# Nanobody swaps against a sortilin N-terminal domain-containing protein

The target was a sortilin N-terminal domain-containing protein from Bacteria candidate phyla.

Target sequence, possibly a single domain: MGGLPTKRTVNGFAVSPADPRTMYVAMRDGLFKSTDAGESWKPAGKGLRNLAAVAVNPRRPSEVYVATADGVIFRSTDGGTTWERQK

Starting nanobody (VHH), numbered sequentially along the chain: EVQLLESGGGEVQPGGSLRLSCAASGFTFSLVGMSWYRQAPGKQREWVSTISSSGRTYYAESVKGRFTISRDNAKNTLYLQMSSLRAEDTAVYYCAAFFFDEEEGTIKTYWGQGTLVTVKP

Modelled complex:
Amino acid sequence: MGGLPTKRTVNGFAVSPADPRTMYVAMRDGLFKSTDAGESWKPAGKGLRNLAAVAVNPRRPSEVYVATADGVIFRSTDGGTTWERQK
Amino acid sequence: EVQLLESGGGEVQPGGSLRLSCAASGFTFSLVGMSWYRQAPGKQREWVSTISSSGRTYYAESVKGRFTISRDNAKNTLYLQMSSLRAEDTAVYYCAAFFFDEEEGTIKTYWGQGTLVTVKP
């Protein structure tokens, strides 16, 4: 790989409407979550890859959805800790 | 070396407008998501707006409709056009870049030095 080590594309971004310090970034390498308004990040969702979008349910902030670039949808009901493929 | 340098801050009357710039270097700007943050005296730094590498834009509810984030990839520059400014917009504004760190397996955030915006009472 001849690219820069910091060269990555943020494909999707979401901020929890209930808590603006909680954020999600969706990218090819996975989903990442911050609870400190983007100061630090942790992986969120083992095995999630090739993500194109992320969204938070404004009425249930622990309910988060991600979409892969090929259209597969996953849902979490625990703030991004565990994920279930949707139909 | 990643460098982010903000400019364009200053004093403005309520209802006024300002345009902030962030000059970026040390990375391929067009491939990186960029954000604006702000920190008022005595408060935690808060997110303002994000623009993805593909140009999708996101705004905090408190600034939606008043602020516009944009980027000029030819000039490696991020912008924030602020209008209808209010006293609560007074803060130091920071440019930020989100990089995936392969060694850490997560995102690392890089920060600029900040530019002060003061909205007169």

All structures and binding effects were computed rather than measured.

## 1. T106D/I107V

Computationally, the binder carrying T106D/I107V bound far less favorably than the starting design, which remained the template. In CDR3, T106 had rested on target F32 and W41 and hydrogen-bonded to the W41 backbone, while I107 had covered target V25, M27, F32 and W41. The mutant could not be placed reliably, so its contacts were unknown. A charge beside this hydrophobic patch may have been costly, but the two swaps were not separated.

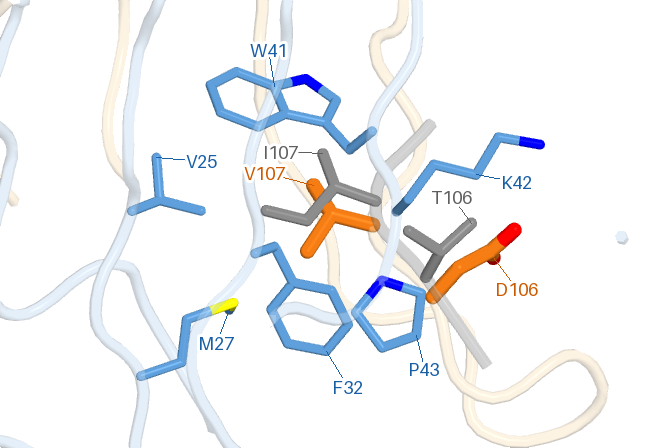
T106D/I107V, with old side chains in gray, new ones in orange, and target V25, M27, F32, W41, K42 and P43 in blue. Only one of the repeated predictions is pictured each time, with dashes for its possible hydrogen bonds; the text goes by what most predictions agree on, which may be fewer bonds.

## 2. F98E/F99I

Here F98E/F99I was examined. Predicted binding was greatly diminished, and both CDR3 swaps were dropped. Binder F98 had leaned against target W41, whereas F99 had no lasting partner. No trustworthy model of the mutant complex emerged. Burying a glutamate beside the tryptophan would plausibly be unfavorable, although this pair alone could not assign the loss.

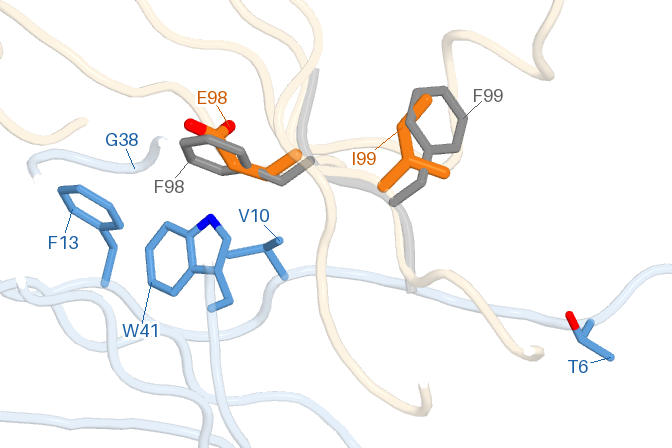
F98E/F99I with target T6, V10, F13, G38 and W41.

## 3. G33A/S52I

The predicted effect of G33A/S52I on affinity was strongly beneficial, and this mutant became the template. G33 in CDR1 and S52 in CDR2 had only grazed target V10, but alanine and isoleucine both packed against it. The added methyl group and the branched hydrocarbon side chain probably shielded this loop valine from water better than glycine and serine could. How the gain divided between them was unresolved.

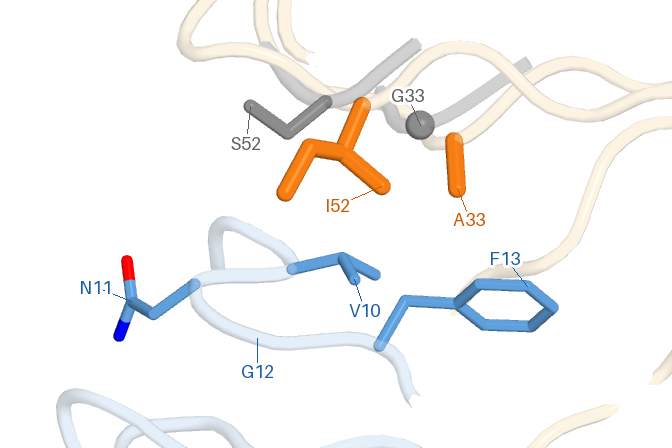
G33A/S52I with target V10, N11, G12 and F13.

## 4. I107V

The I107V change was neutral for predicted binding and was not kept. One carbon shorter, valine still met target F32 and W41 but no longer reached V25 or M27. Binder E102 lost its salt bridge to target R8, while binder V32 and F99 gained contact with that arginine, so losses and gains may have balanced. This tolerance pointed to T106D as the likelier problem in mutant 1, though the template had since changed.

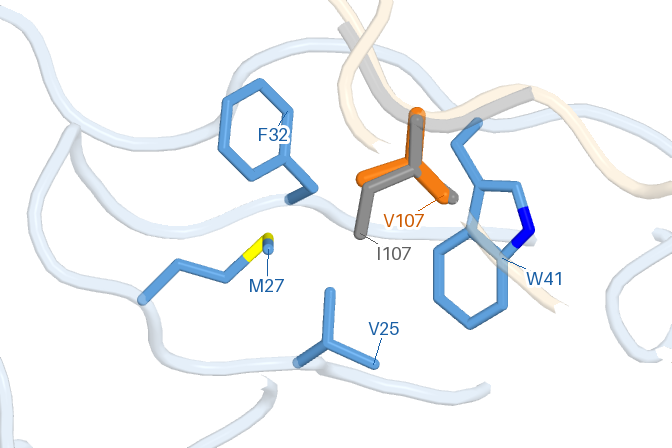
I107V with target V25, M27, F32 and W41.

## 5. A33Y/E102Q

In the calculations, the binder carrying A33Y/E102Q bound much less favorably than the template and was set aside. The tyrosine kept contact with target V10 and extended to V25. In CDR3, E102 had formed a salt bridge with target R8, which the uncharged glutamine scarcely reached. Binder T109 also lost its hydrogen bond to target W41. Crowding by the tyrosine, loss of the charge pair, or both could have been responsible.

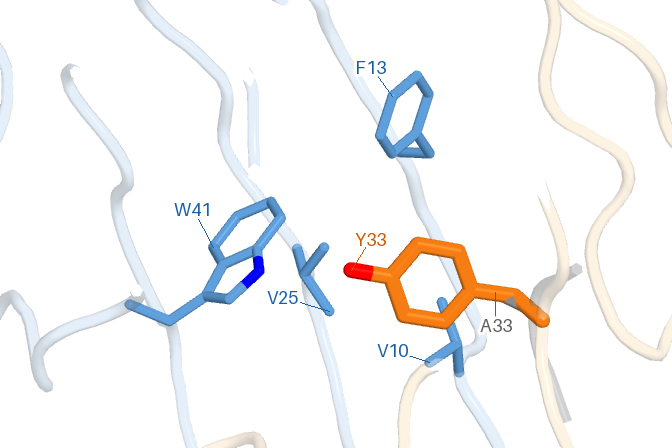
A33Y with target V10, F13, V25 and W41.

## 6. F98L

This mutant carried F98L. Modelled binding was enhanced, and the swap joined G33A/S52I in the template. Phenylalanine had packed against target W41, whereas leucine only brushed V25 and W41. In the binder framework, Q44 gained packing with target R21 and the R45 backbone hydrogen-bonded to it, while a few contacts elsewhere disappeared. The local contacts did not explain the gain, though a smaller hydrophobic residue may have let the binder settle more comfortably.

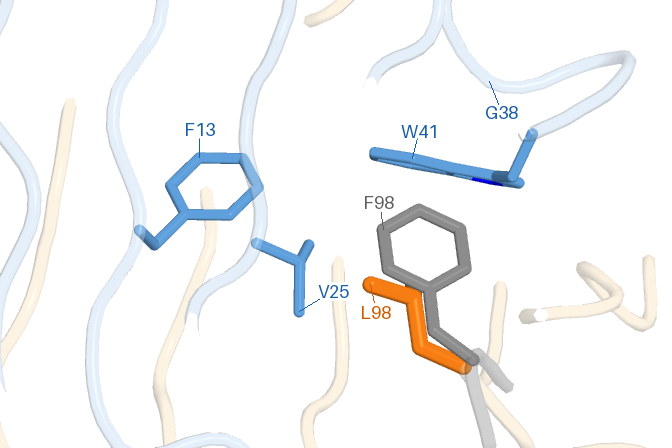
F98L with target F13, V25, G38 and W41.

## 7. T50F

The computed effect of T50F on affinity was severely detrimental, so threonine stayed. This CDR2 residue had sat against target F13, and phenylalanine touched both F13 and V10. However, binder Q44 and R45 lost their contacts with target R21, and binder T106 stopped packing on target W41. The ring was perhaps too bulky for this site, adding a local contact while disturbing the wider fit.

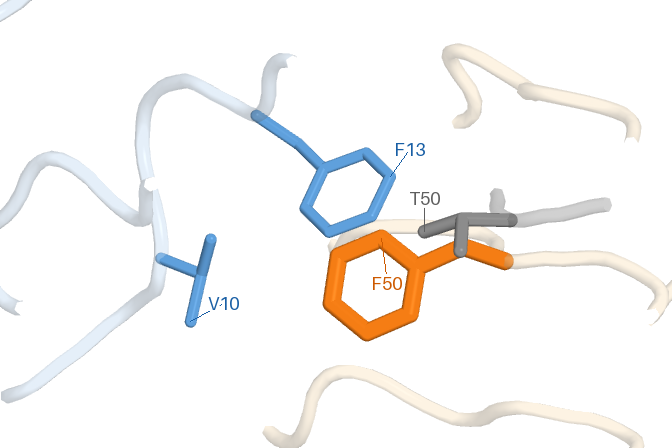
T50F with target V10 and F13.

## 8. S54G

The S54G change left predicted binding about the same, and the template kept its serine. Neither residue made a persistent contact with the target from this CDR2 position. Removing the hydroxyl and allowing more backbone freedom apparently mattered little away from the contact surface.

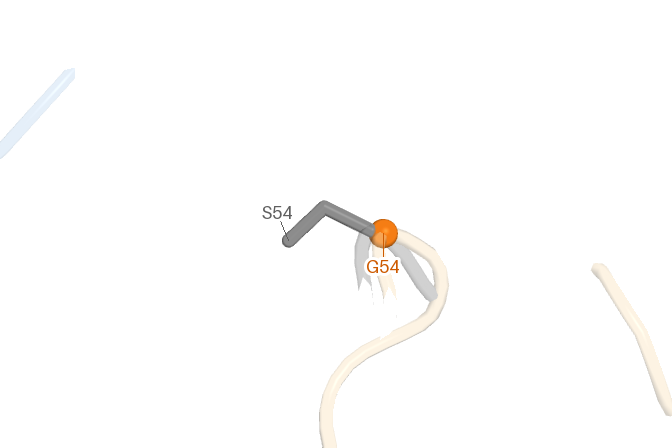
S54G, with no target residue near enough to be drawn.

## 9. L31N

Computationally, the L31N mutant bound comparably to the template, and it was not carried forward. Leucine in CDR1 had lain against target T6, while asparagine hydrogen-bonded to the backbone of that same residue. A polar contact seemed to substitute for a nonpolar one on this target loop, with no net advantage.

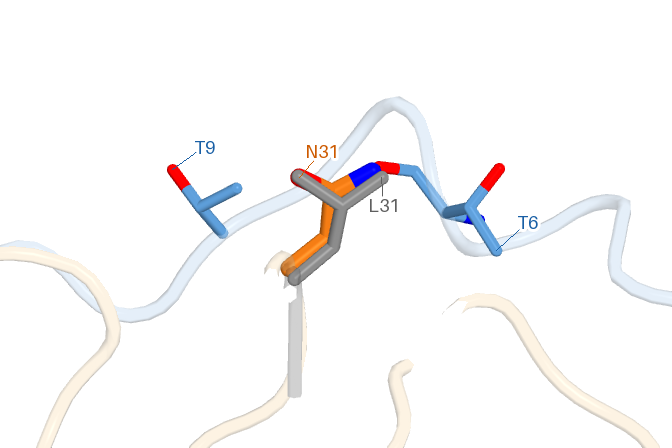
L31N with target T6 and T9.

## 10. S54G/D101R

Here S54G/D101R was examined. Predicted binding was essentially unaffected, and the template stood. Binder position 54 again had no partner. D101 in CDR3 had made only glancing contact with target M1, and arginine found no stable contact. Tolerance of a full charge reversal suggested that this position contributed little electrostatically.

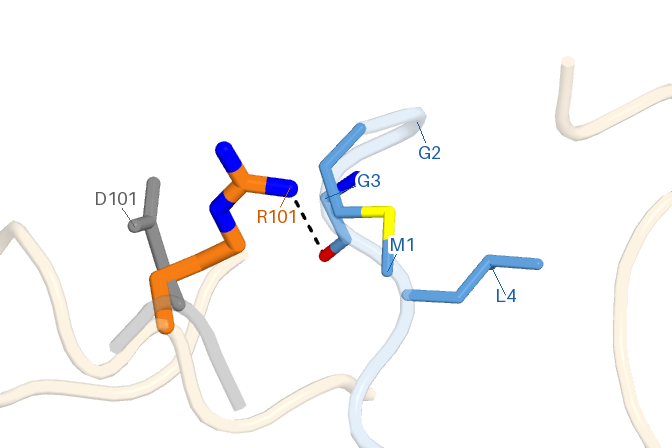
D101R with target M1, G2, G3 and L4.

## 11. Y58G

The expected effect of Y58G on affinity was detrimental, and tyrosine was retained. Its ring in CDR2 had packed against F13 on a target strand, a contact that glycine could not make. Binder I52 also lost its hold on target V10. The tyrosine therefore probably both covered the target's aromatic ring and supported nearby CDR2 packing.

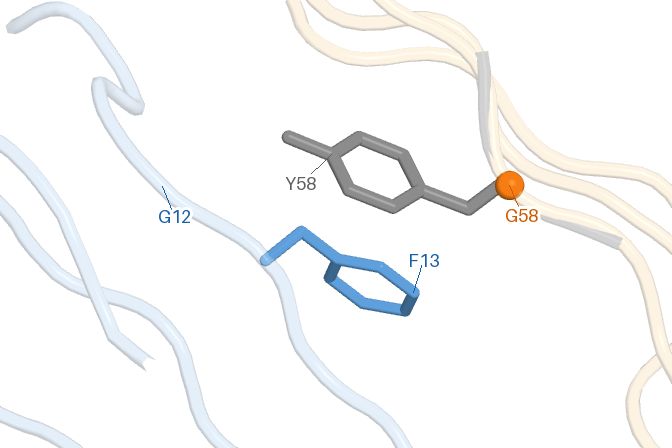
Y58G with target G12 and F13.

## 12. V32A/F99I

The V32A/F99I change was predicted to be neutral for binding and was not adopted. Neither binder position engaged the target steadily, before or after. Elsewhere, hydrogen bonds to the backbone of target V10 and A37 appeared as contacts with target R21 were lost. Because F99I was tolerated here, F98E became the more likely cause of the loss in mutant 2.

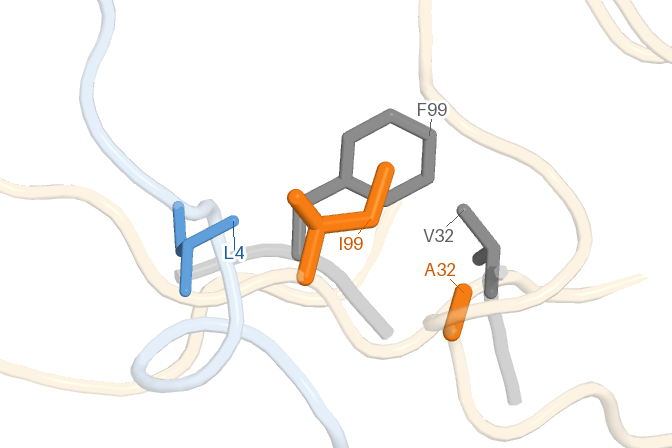
V32A/F99I with target L4.

## 13. I52A

As modelled, the binder carrying I52A bound far less favorably than the template, which kept its isoleucine. The longer side chain had packed on target V10, whereas alanine made no consistent contact. With no other contacts changing, this was good evidence that hydrophobic reach toward that valine mattered, and it suggested that S52I had contributed to the gain in mutant 3.

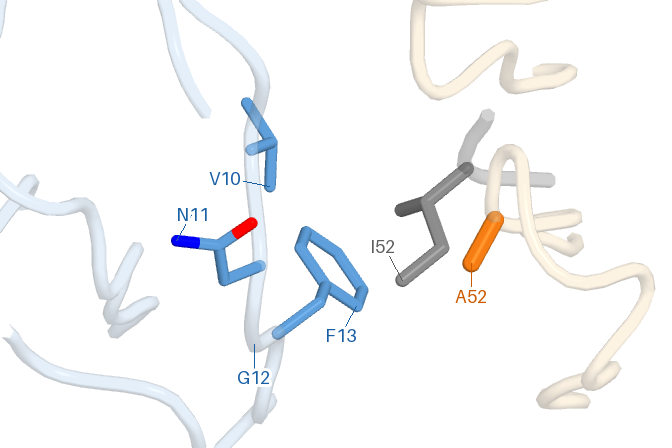
I52A with target V10, N11, G12 and F13.

## 14. E102F

The swap examined here was E102F. It sharply diminished predicted binding and was discarded. Glutamate had paired with the positive charge of target R8, but phenylalanine hardly touched that residue. Aromatic rings can stack on arginine, yet this one apparently offered no substitute for the salt bridge.

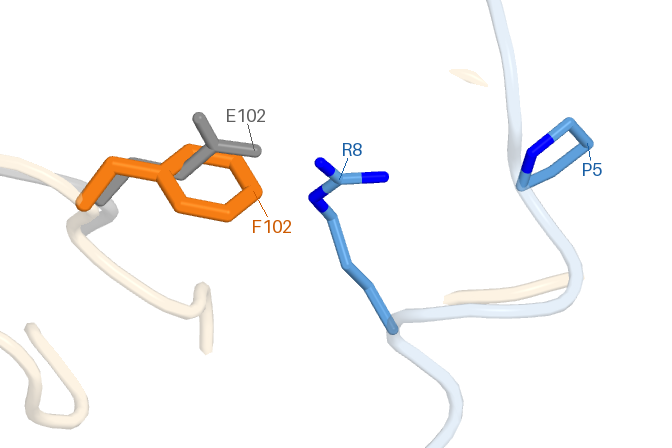
E102F with target P5 and R8.

## 15. I52L/T109L

The effect of I52L/T109L on computed affinity was strongly detrimental, and neither swap was kept. Binder L52 still met target V10 and also reached G12 and F13. In CDR3, T109 had hydrogen-bonded to target W41 and the G38 backbone, whereas leucine merely rested on G38. The framework contacts with target R21 also vanished. Losing the threonine hydroxyl was a plausible cause, but a poorer fit of leucine at position 52 could not be excluded.

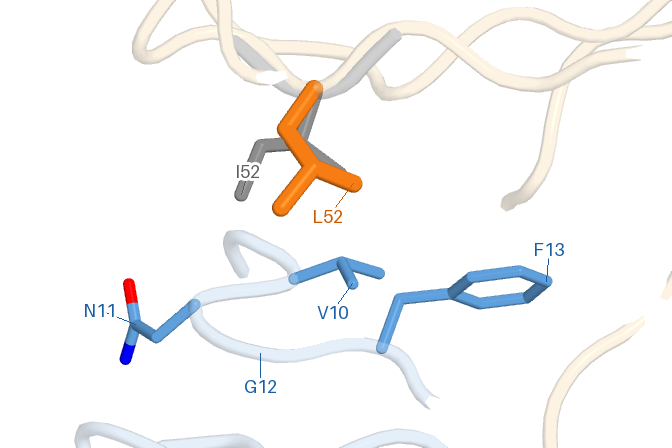
I52L with target V10, N11, G12 and F13.

## 16. E102I

The E102I change hurt predicted binding, so glutamate stayed. Isoleucine only skimmed target R8 and could not form the salt bridge. New contacts from binder Y37 to target A37 and from binder F100 to target D29 evidently did not compensate. The penalty was smaller than with phenylalanine, but both single swaps supported a need for negative charge here.

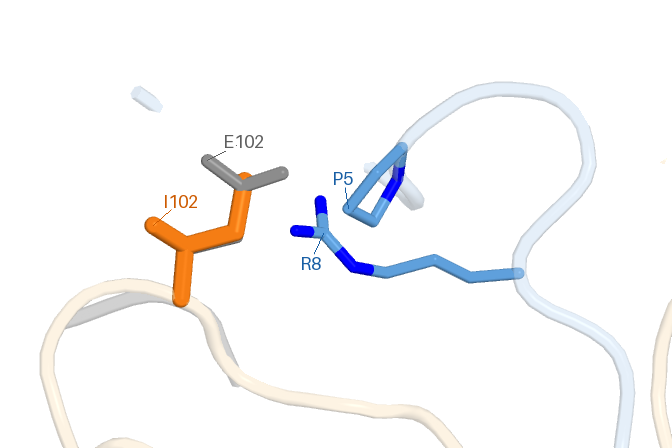
E102I with target P5 and R8.

## 17. I107D

Computationally, the I107D mutant bound much less favorably than the template and was dropped. Aspartate remained against target F32 and W41 but lost V25 and M27. The binder shifted on the target, with its F100 moving from target R8 to V10 and V25. Valine had given up the same two contacts without penalty, so the likely cost was placing a carboxylate in a hydrophobic patch.

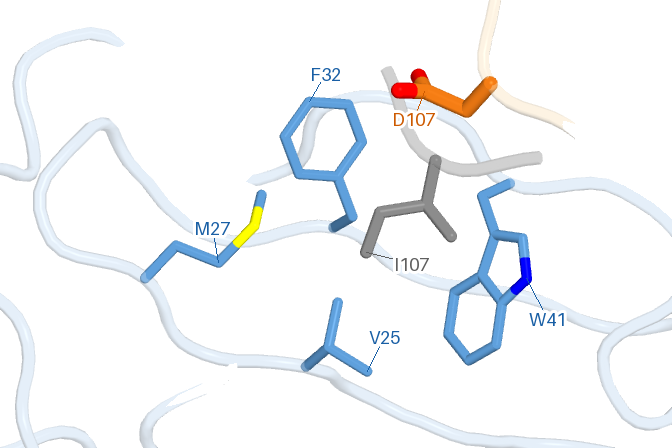
I107D with target V25, M27, F32 and W41.

## 18. I52S/F99L

Here I52S/F99L was examined. Modelled binding was greatly diminished, and the template was unchanged. Returning to serine removed the packing of binder position 52 on target V10, and binder W47 lost contact with target F13. Binder position 99 had no regular partner with either side chain. Given the I52A result and the earlier tolerance of F99I, I52S was the likelier cause, although it was not tested alone.

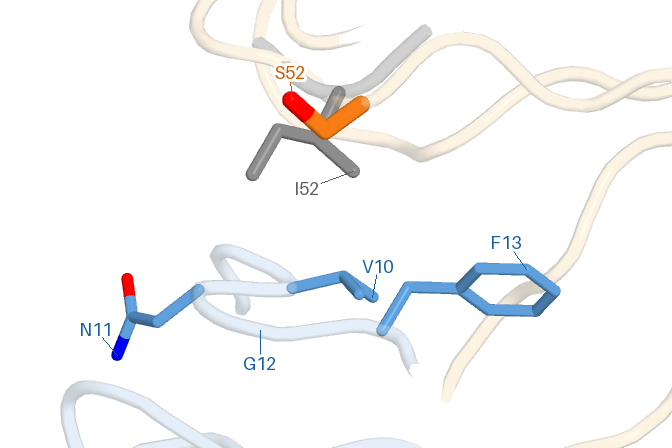
I52S with target V10, N11, G12 and F13.

## Final design and what the target favored

The best design was mutant 6, carrying G33A/S52I/F98L. It was predicted to bind far better than the starting nanobody, and its interface was modelled with confidence.

Final sequence: EVQLLESGGGEVQPGGSLRLSCAASGFTFSLVAMSWYRQAPGKQREWVSTIISSGRTYYAESVKGRFTISRDNAKNTLYLQMSSLRAEDTAVYYCAALFFDEEEGTIKTYWGQGTLVTVKP

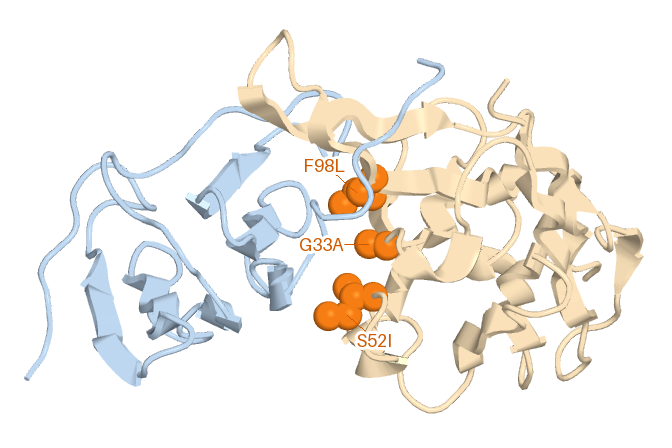
The whole final complex, with the target in pale blue, the binder in pale orange and the G33A/S52I/F98L side chains as orange spheres.

The predictions favored hydrophobic cover over two target areas. Around target V10 and F13, this meant isoleucine at binder position 52, supported by the small A33 and T50 and the aromatic Y58. On the patch formed by target V25, M27, F32 and W41, it meant isoleucine or valine at binder position 107, with leucine preferred to phenylalanine at position 98.

Among polar contacts, the best supported was the salt bridge from binder E102 to target R8. Binder T106 and T109, which hydrogen-bonded around target W41, also appeared worth keeping, though each was changed only in a double mutant. Binder F100 and the framework residues Y37, Q44, R45, W47 and W111 also lined the interface but were never varied.

The predictions argued against trimming binder positions 52 or 58, placing a bulky ring at 50, removing the charge at 102, or introducing an acid at 107 and probably at 98 or 106. Binder positions 31, 32, 54, 99 and 101 tolerated swaps without a predicted gain.